# Side-chain changes in a nanobody designed against a DUF488 domain-containing protein

The target is a DUF488 domain-containing protein from Pseudomonadota. Its binding site combines a strand (residues 156–158), a charged loop, and neighbouring loops and helices. All structures and effects described here come from computation rather than experiment.

Target sequence: MIDTLYTTGGYGYSQNTFFDRLEANGVDALVDIRQRRGMRGRQYSFLNSTALQAELLGRGIAYLYLKELSPTTAVRDAQKRQDLSSGVAKRKREILSCEFIAAYSENVLVNLNPEDVWAKILSYKRPCFFCVEAAERACHRSLVTDWLTNYRQTPVIHIQGR

Starting nanobody: QVQLVESGGGSVQPGESLRLSCQASGRTVSELSVAWYRQAPGKQRELVARIKTGGSTEYGDSAWGRFTISRDNTRNTVYLQMTSLNVEDTAVYYCNGHGFMIGGRWYLAEYWGRGTQVTVSS

Modelled complex:
């Protein structure tokens, strides 16, 4: 029985602080909604799919991959063009572009039924939606929780770095 | 056009309460997703609370359980009721609004207030 939806980013965390914050909030499932689950370099290698799943298992946190909630390549390209034109690096982005929001809604969410997504997370008490951007408004995780809570009102808590 | 003006900041002792106000002009607050953010010196700006156009609320994990966001449409104002304040709550608190632009459902329109200082010290 779900009592709260959580979100988290990845940028700005160390490995220990990322997982410690999940535990401190009582998160019992991490719902990965990334299109690609690999990270370049050592700084965020703990977010690579294999490493992430291993650490979650060791902490008793379930892992779900809901790729159907990930942005398509065209949707991601819209955000990339906006980032380049404004001079903002992906890791520093604070808000999604209007083009991304429209494209994600029209190409991803319109094709999904929120009841089906709720059914996949229903066995968890505090599922947490994950994508890498530091700010909750900088990635689609906030669009997912808006979409879900518009269907069924549920408290949302955003876990924030530091 | 749209303006957001914060008030209610000040100095308080740990354990005390404070209510911040964000008054909107140029648009009704029910048409905006209104949030409180805060930024302490040397730290990143973080979400405190948000009230969306439909009335549902969201919280940052540091505020959950202690702070309450609410909206008064007749005063065109969003409030942040803060209780059980501690020194880590010392920050500038900013009101933020997101609105859809005319002709679409876009989050392009973003409005920030100038901020109000909250200081918690013994």
């Amino acid at each position: 029985m779900i009592d709260t939806l959580y979100t988290t980013g990845g940028y700005g965390y160390s490995q220990n602080t990322f997982f410690d914050r999940l535990e401190a909030n009582g998160v019992d499932a991490l719902v990965d909604i990334r299109q690609r689950r690999g990270m370049r370099g050592r700084q965020y290698s703990f977010l690579n799919s294999t490493a992430l799943q291993a650490e979650l298992l060791g902490r008793g946190i379930a892992y779900l991959y809901l790729k159907e909630l990930s942005p398509t390549t065209a949707v991601r390209d819209a955000q990339k063009r906006q980032d380049l034109s404004s001079g903002v690096a992906k890791r520093k982005r604070e808000i999604l572009s209007c083009e991304f929001i429209a494209a994600y809604s029209e190409n991803v969410l319109v094709n999904l039924n929120p009841e089906d997504v709720w059914a996949k997370i229903l066995s968890y008490k505090r599922p947490c939606f994950f994508c890498v951007e530091a700010a909750e408004r900088a990635c689609h995780r906030s669009l997912v929780t808006d979409w879900l809570t518009n269907y069924r009102q549920t408290p949302v808590i955003h876990i924030q770095g530091r | 056009q749209v303006q957001l003006v914060e008030s209610g900041g000040g100095s308080v002792q740990p354990g005390e309460s404070l209510r911040l106000s964000c008054q909107a002009s140029g648009r009704t607050v029910s048409e905006l997703s209104v949030a409180w953010y805060r930024q302490a010196p040397g730290k990143q700006r973080e979400l405190v609370a948000r009230i969306k156009t439909g009335g549902s609320t969201e919280y940052g994990d540091s505020a959950w359980g202690r702070f309450t966001i609410s909206r008064d449409n007749t005063r065109n104002t969003v409030y942040l009721q803060m209780t059980s304040l501690n020194v880590e709550d010392t920050a500038v608190y900013y009101c933020n609004g997101h609105g859809f632009m005319i002709g679409g459902r876009w989050y392009l329109a973003e409005y920030w207030g100038r901020g109000t200082q909250v200081t918690v010290s013994s």

Residues are numbered sequentially along each chain, without an antibody scheme. Initially, the nanobody's CDR2 lies along the target strand, while its framework, CDR2 and CDR3 converge on target Glu136 and Arg137. Each mutant is made from, and compared with, the best design so far, called the working design. Changes always refer to the nanobody.

## Glu58Ser and Glu110Trp

Glu58Ser with Glu110Trp is predicted to weaken binding. CDR2's Glu58 rests against target Val156 and His158, hydrogen-bonding to the latter, and CDR3's Glu110 forms a salt bridge with target Arg137. The mutant cannot be placed reliably, perhaps because serine has less reach and tryptophan has no charge.

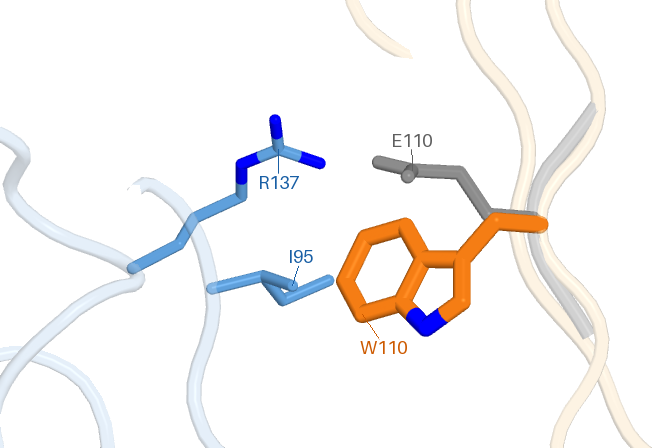
Glu110Trp overlaid on the earlier pose near Ile95 and Arg137, with the old side chain gray, the new one orange and target residues blue. These views use one predicted model apiece and draw its polar contacts as dashes; a bond that most other predictions lack is treated as absent in the text.

## Trp106Phe and Tyr107Leu

Together, Trp106Phe and Tyr107Leu in CDR3 are expected to reduce affinity. Trp106 has no persistent contact at this stage, and Tyr107 only grazes target Cys98. Such sparse contacts do not explain why the mutant's pose is uncertain.

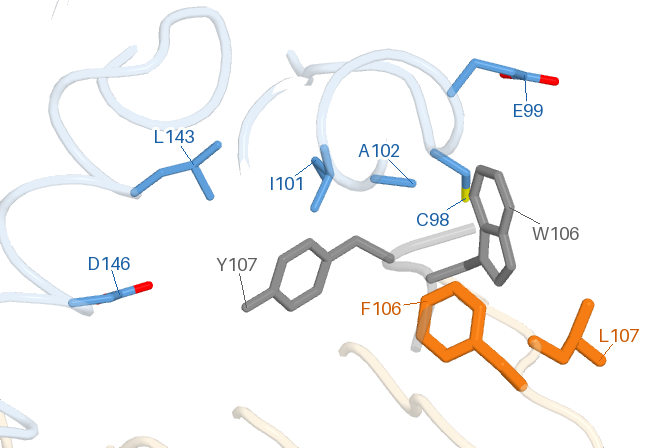
Trp106Phe and Tyr107Leu overlaid near target Cys98, Ile101 and Ala102.

## Lys52Tyr and Tyr59Thr

The CDR2 pair Lys52Tyr and Tyr59Thr is expected to hurt. Lys52 forms a salt bridge with target Asp146, which tyrosine cannot replace. Tyr59 makes backbone hydrogen bonds with target Val156 and His158, which threonine could in principle keep, but no dependable pose emerges.

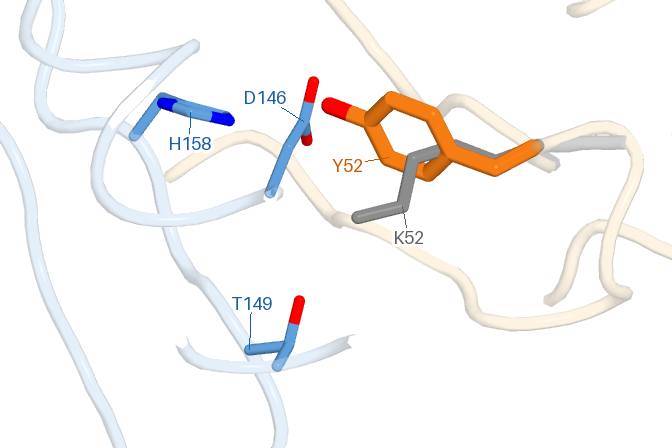
Lys52Tyr overlaid near target Asp146, Thr149 and His158.

## His98Tyr and Phe100Ile

Combining His98Tyr and Phe100Ile in CDR3 is predicted to strengthen binding. Tyr98 still lies against target Arg137 but lacks the histidine's hydrogen bond, and neither residue at position 100 makes lasting contact. Nanobody Asn96 also loses its hydrogen bond to Arg137, while framework Asp61 gains one to target Asn25. The larger ring may pack better, although neither change is tested alone. Both enter the working design.

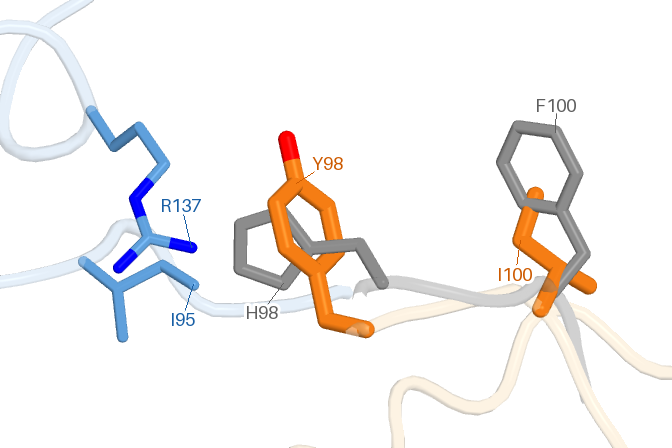
His98Tyr and Phe100Ile with target Ile95 and Arg137.

## Thr57Ser and Asn96Asp

Thr57Ser with Asn96Asp is expected to enhance affinity. CDR2 position 57 has no stable contact before or after. In CDR3, Asn96 only brushes target Arg137, whereas the similarly sized but charged aspartate forms a salt bridge with it. That bridge plausibly outweighs a lost hydrogen bond between framework Tyr37 and target Glu136. Both changes are kept.

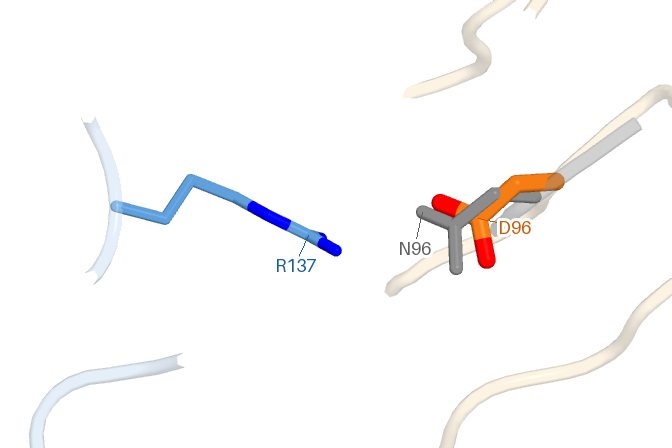
Asn96Asp beside target Arg137.

## Glu58Gln and Leu108Met

Glu58Gln and Leu108Met are predicted to diminish binding sharply. Glutamine removes a negative charge near target Asp146, seemingly an advantage, but may alter the hydrogen bond to His158. In CDR3, flexible methionine replaces a leucine seated against target Ile95 and Cys98. With the pose unresolved, either change could be responsible.

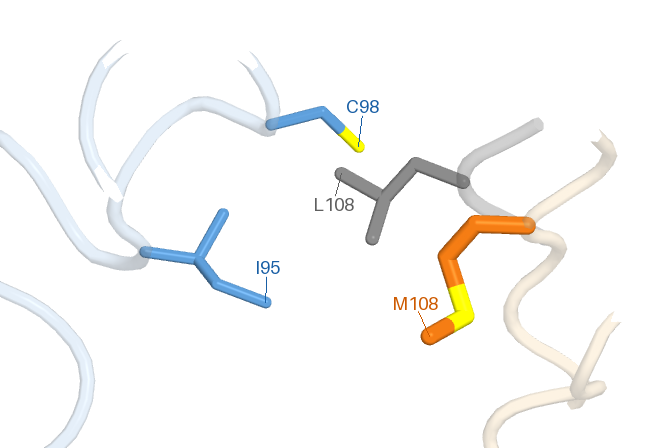
Leu108Met overlaid near target Ile95 and Cys98.

## Thr28Pro and Tyr107Thr

Introducing Thr28Pro and Tyr107Thr is predicted to be harmful. CDR1 position 28 makes no regular contact as either residue, and Thr107 skims target Cys98 where the tyrosine now has no steady partner. The contacts offer no explanation, though proline may constrain its loop unfavourably.

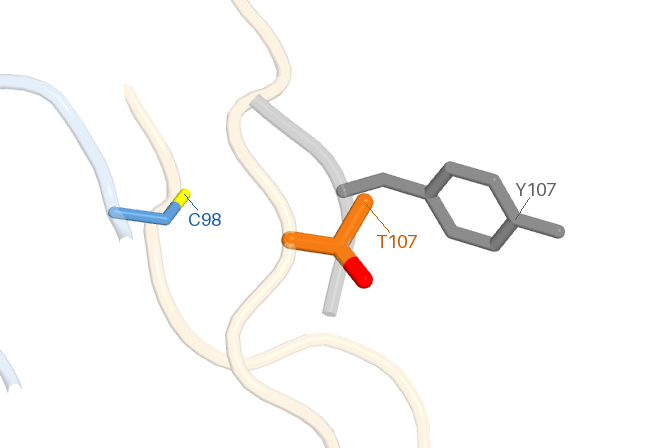
Tyr107Thr beside target Cys98.

## Tyr59Thr and Tyr98Thr

Tyr59Thr paired with Tyr98Thr is expected to hurt considerably. Nanobody Tyr98 now leans on target Ile95, while Tyr59 still pairs with the target strand. The mutant's position is uncertain, but two small threonines probably provide less packing and support than the aromatic rings.

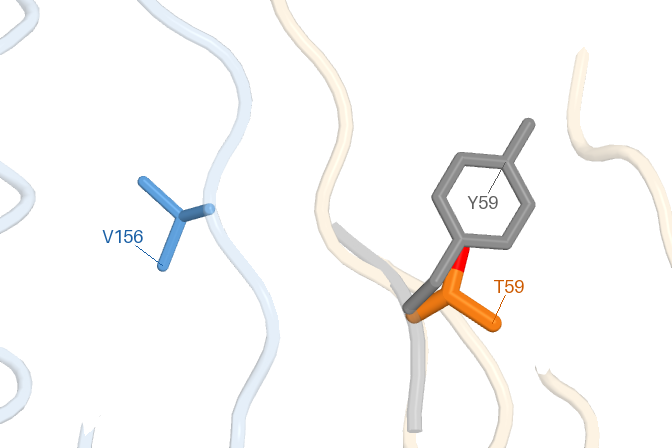
Tyr59Thr beside target Val156.

## Arg50Asn and Tyr59Val

A large reduction in affinity is expected from Arg50Asn with Tyr59Val. CDR2's Arg50 forms a salt bridge with target Glu136 and lies against Arg137 despite their like charges. Short, neutral asparagine is unlikely to fill either role, and valine again removes the ring beside the strand pairing. No trustworthy pose results.

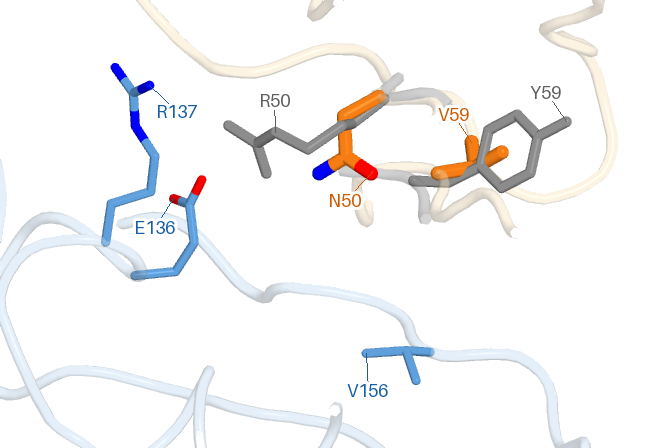
Arg50Asn and Tyr59Val overlaid near target Glu136, Arg137 and Val156.

## Gly99Asp and Tyr107Thr

Gly99Asp with Tyr107Thr is predicted to boost binding. CDR3 position 99 has no consistent contact either way, and Thr107 only grazes target Cys98. The gains lie elsewhere: Tyr37 regains its hydrogen bond to target Glu136, framework Leu47 settles against that residue, and Ile100 meets target Ile101. Since Tyr107Thr fares differently alongside Thr28Pro, its partner matters, and replacing a flexible glycine may help position CDR3. Both changes are carried forward.

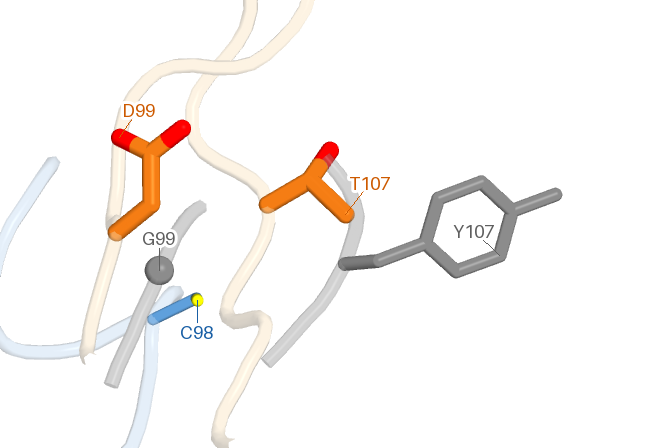
Gly99Asp and Tyr107Thr with target Cys98.

## Glu58Arg and Tyr59Phe

Binding is predicted to weaken greatly with Glu58Arg and Tyr59Phe. Arginine might attract target Asp146, but it cannot accept a hydrogen bond from His158 as glutamate can. Phenylalanine keeps the ring at position 59 and drops only the hydroxyl. The mutant lacks a reliable pose, leaving the two effects unseparated.

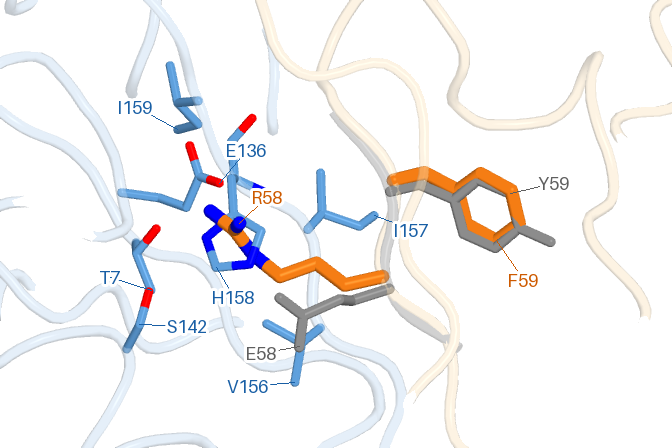
Glu58Arg and Tyr59Phe overlaid near target Val156, Ile157 and His158.

## Glu58Phe and Trp106Leu

Glu58Phe plus Trp106Leu is predicted to be very harmful. Trp106 now covers target Ile101, Ala102 and Ser105 and hydrogen-bonds to Glu106. Leucine offers less surface and no side-chain donor, and Phe58 cannot reproduce the hydrogen bond to target His158. Either deficit could underlie the poorly defined pose.

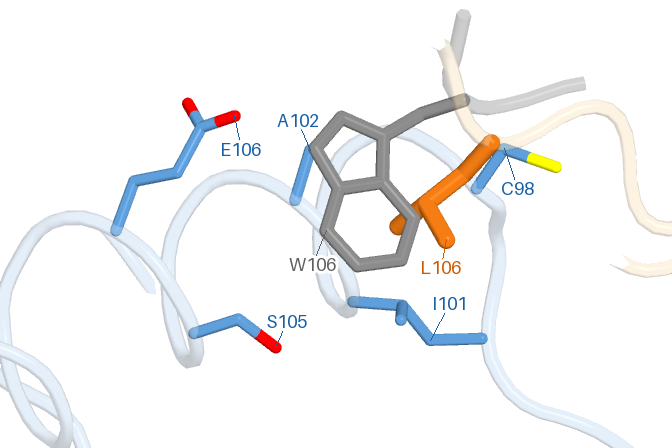
Trp106Leu overlaid near target Ile101, Ala102, Ser105 and Glu106.

## Lys52Ile and Ile100Val

Lys52Ile and Ile100Val are expected to reduce affinity substantially. Isoleucine cannot form the salt bridge with target Asp146, and valine shortens the side chain touching target Ile101. Although the pose is unclear, the lost charge is a likely cause, consistent with the Lys52Tyr mutant.

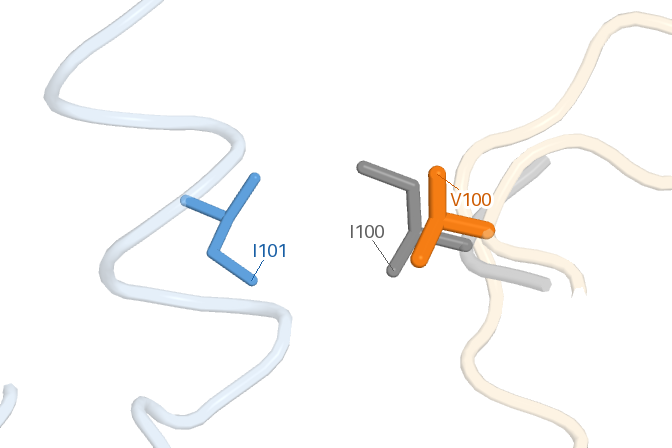
Ile100Val overlaid near target Ile101.

## Asp96Ser and Thr107Val

Asp96Ser with Thr107Val is predicted to diminish binding markedly. Ser96 loses the salt bridge to target Arg137, and Tyr37 loses its hydrogen bond to target Glu136. Val107 brushes target Cys98 just as threonine does, so the missing carboxylate is the likelier explanation.

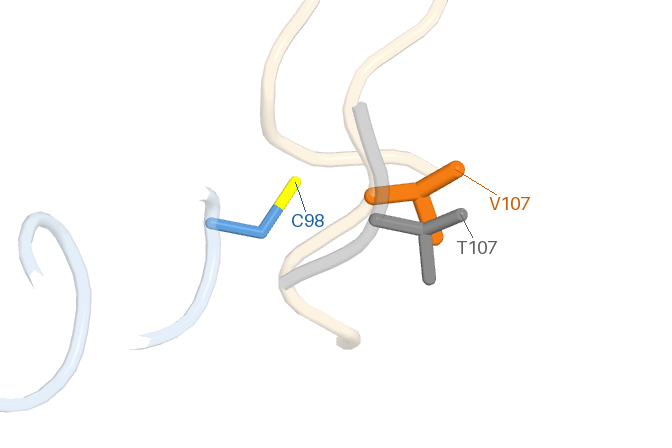
Thr107Val beside target Cys98.

## Arg50Ser and Glu110Val

The combination of Arg50Ser and Glu110Val is expected to hurt severely. Neither new residue maintains contact with the target, so the salt bridges to target Glu136 and Arg137 both disappear. Short, uncharged side chains appear poorly suited to this loop.

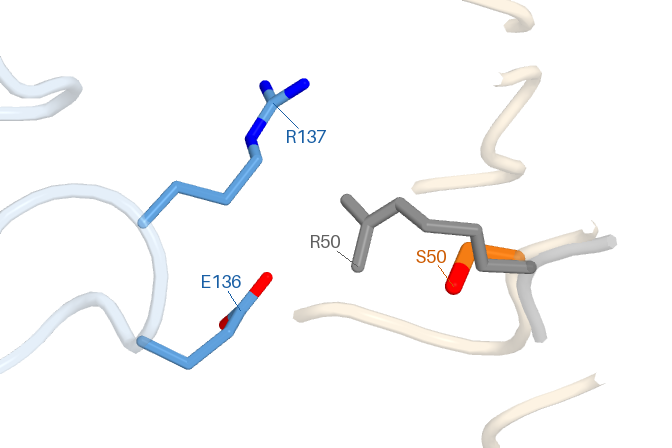
Arg50Ser near target Glu136 and Arg137.

## The final design and the target's preferences

The best design is the Gly99Asp and Tyr107Thr mutant, which also carries Thr57Ser, Asn96Asp, His98Tyr and Phe100Ile. Its interface is modelled with confidence, and it is predicted to bind far more strongly than the starting nanobody.

Final nanobody: QVQLVESGGGSVQPGESLRLSCQASGRTVSELSVAWYRQAPGKQRELVARIKTGGSSEYGDSAWGRFTISRDNTRNTVYLQMTSLNVEDTAVYYCDGYDIMIGGRWTLAEYWGRGTQVTVSS

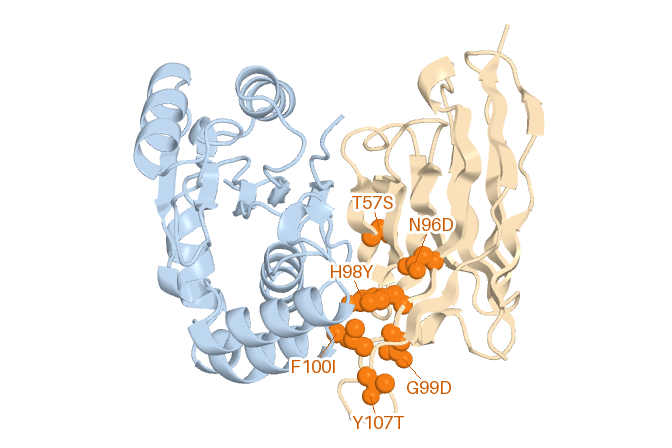
The final complex, with the target pale blue, the nanobody pale orange and side chains that differ from the start as orange spheres.

Because all changes come in pairs, single-position preferences remain inferences. The predictions favor complementary charges: nanobody Asp96 and Glu110 around target Arg137, Arg50 against Glu136, and Lys52 against Asp146. In the framework, Tyr37 hydrogen-bonds to the charged loop, while Arg45 and Asp61 pair with target Glu94 and Arg21.

Along the target strand, they favor keeping nanobody Glu58 and Tyr59, flanked by Leu47, Asp61 and Trp64. In CDR3, they favor large hydrophobic or aromatic side chains, with Tyr98 and Leu108 on target Ile95, and Ile100 and Trp106 on the helix bearing Ile101. The predictions argue against neutralising the salt bridges, shrinking these CDR3 side chains, or replacing Glu58 merely because it sits near a like charge.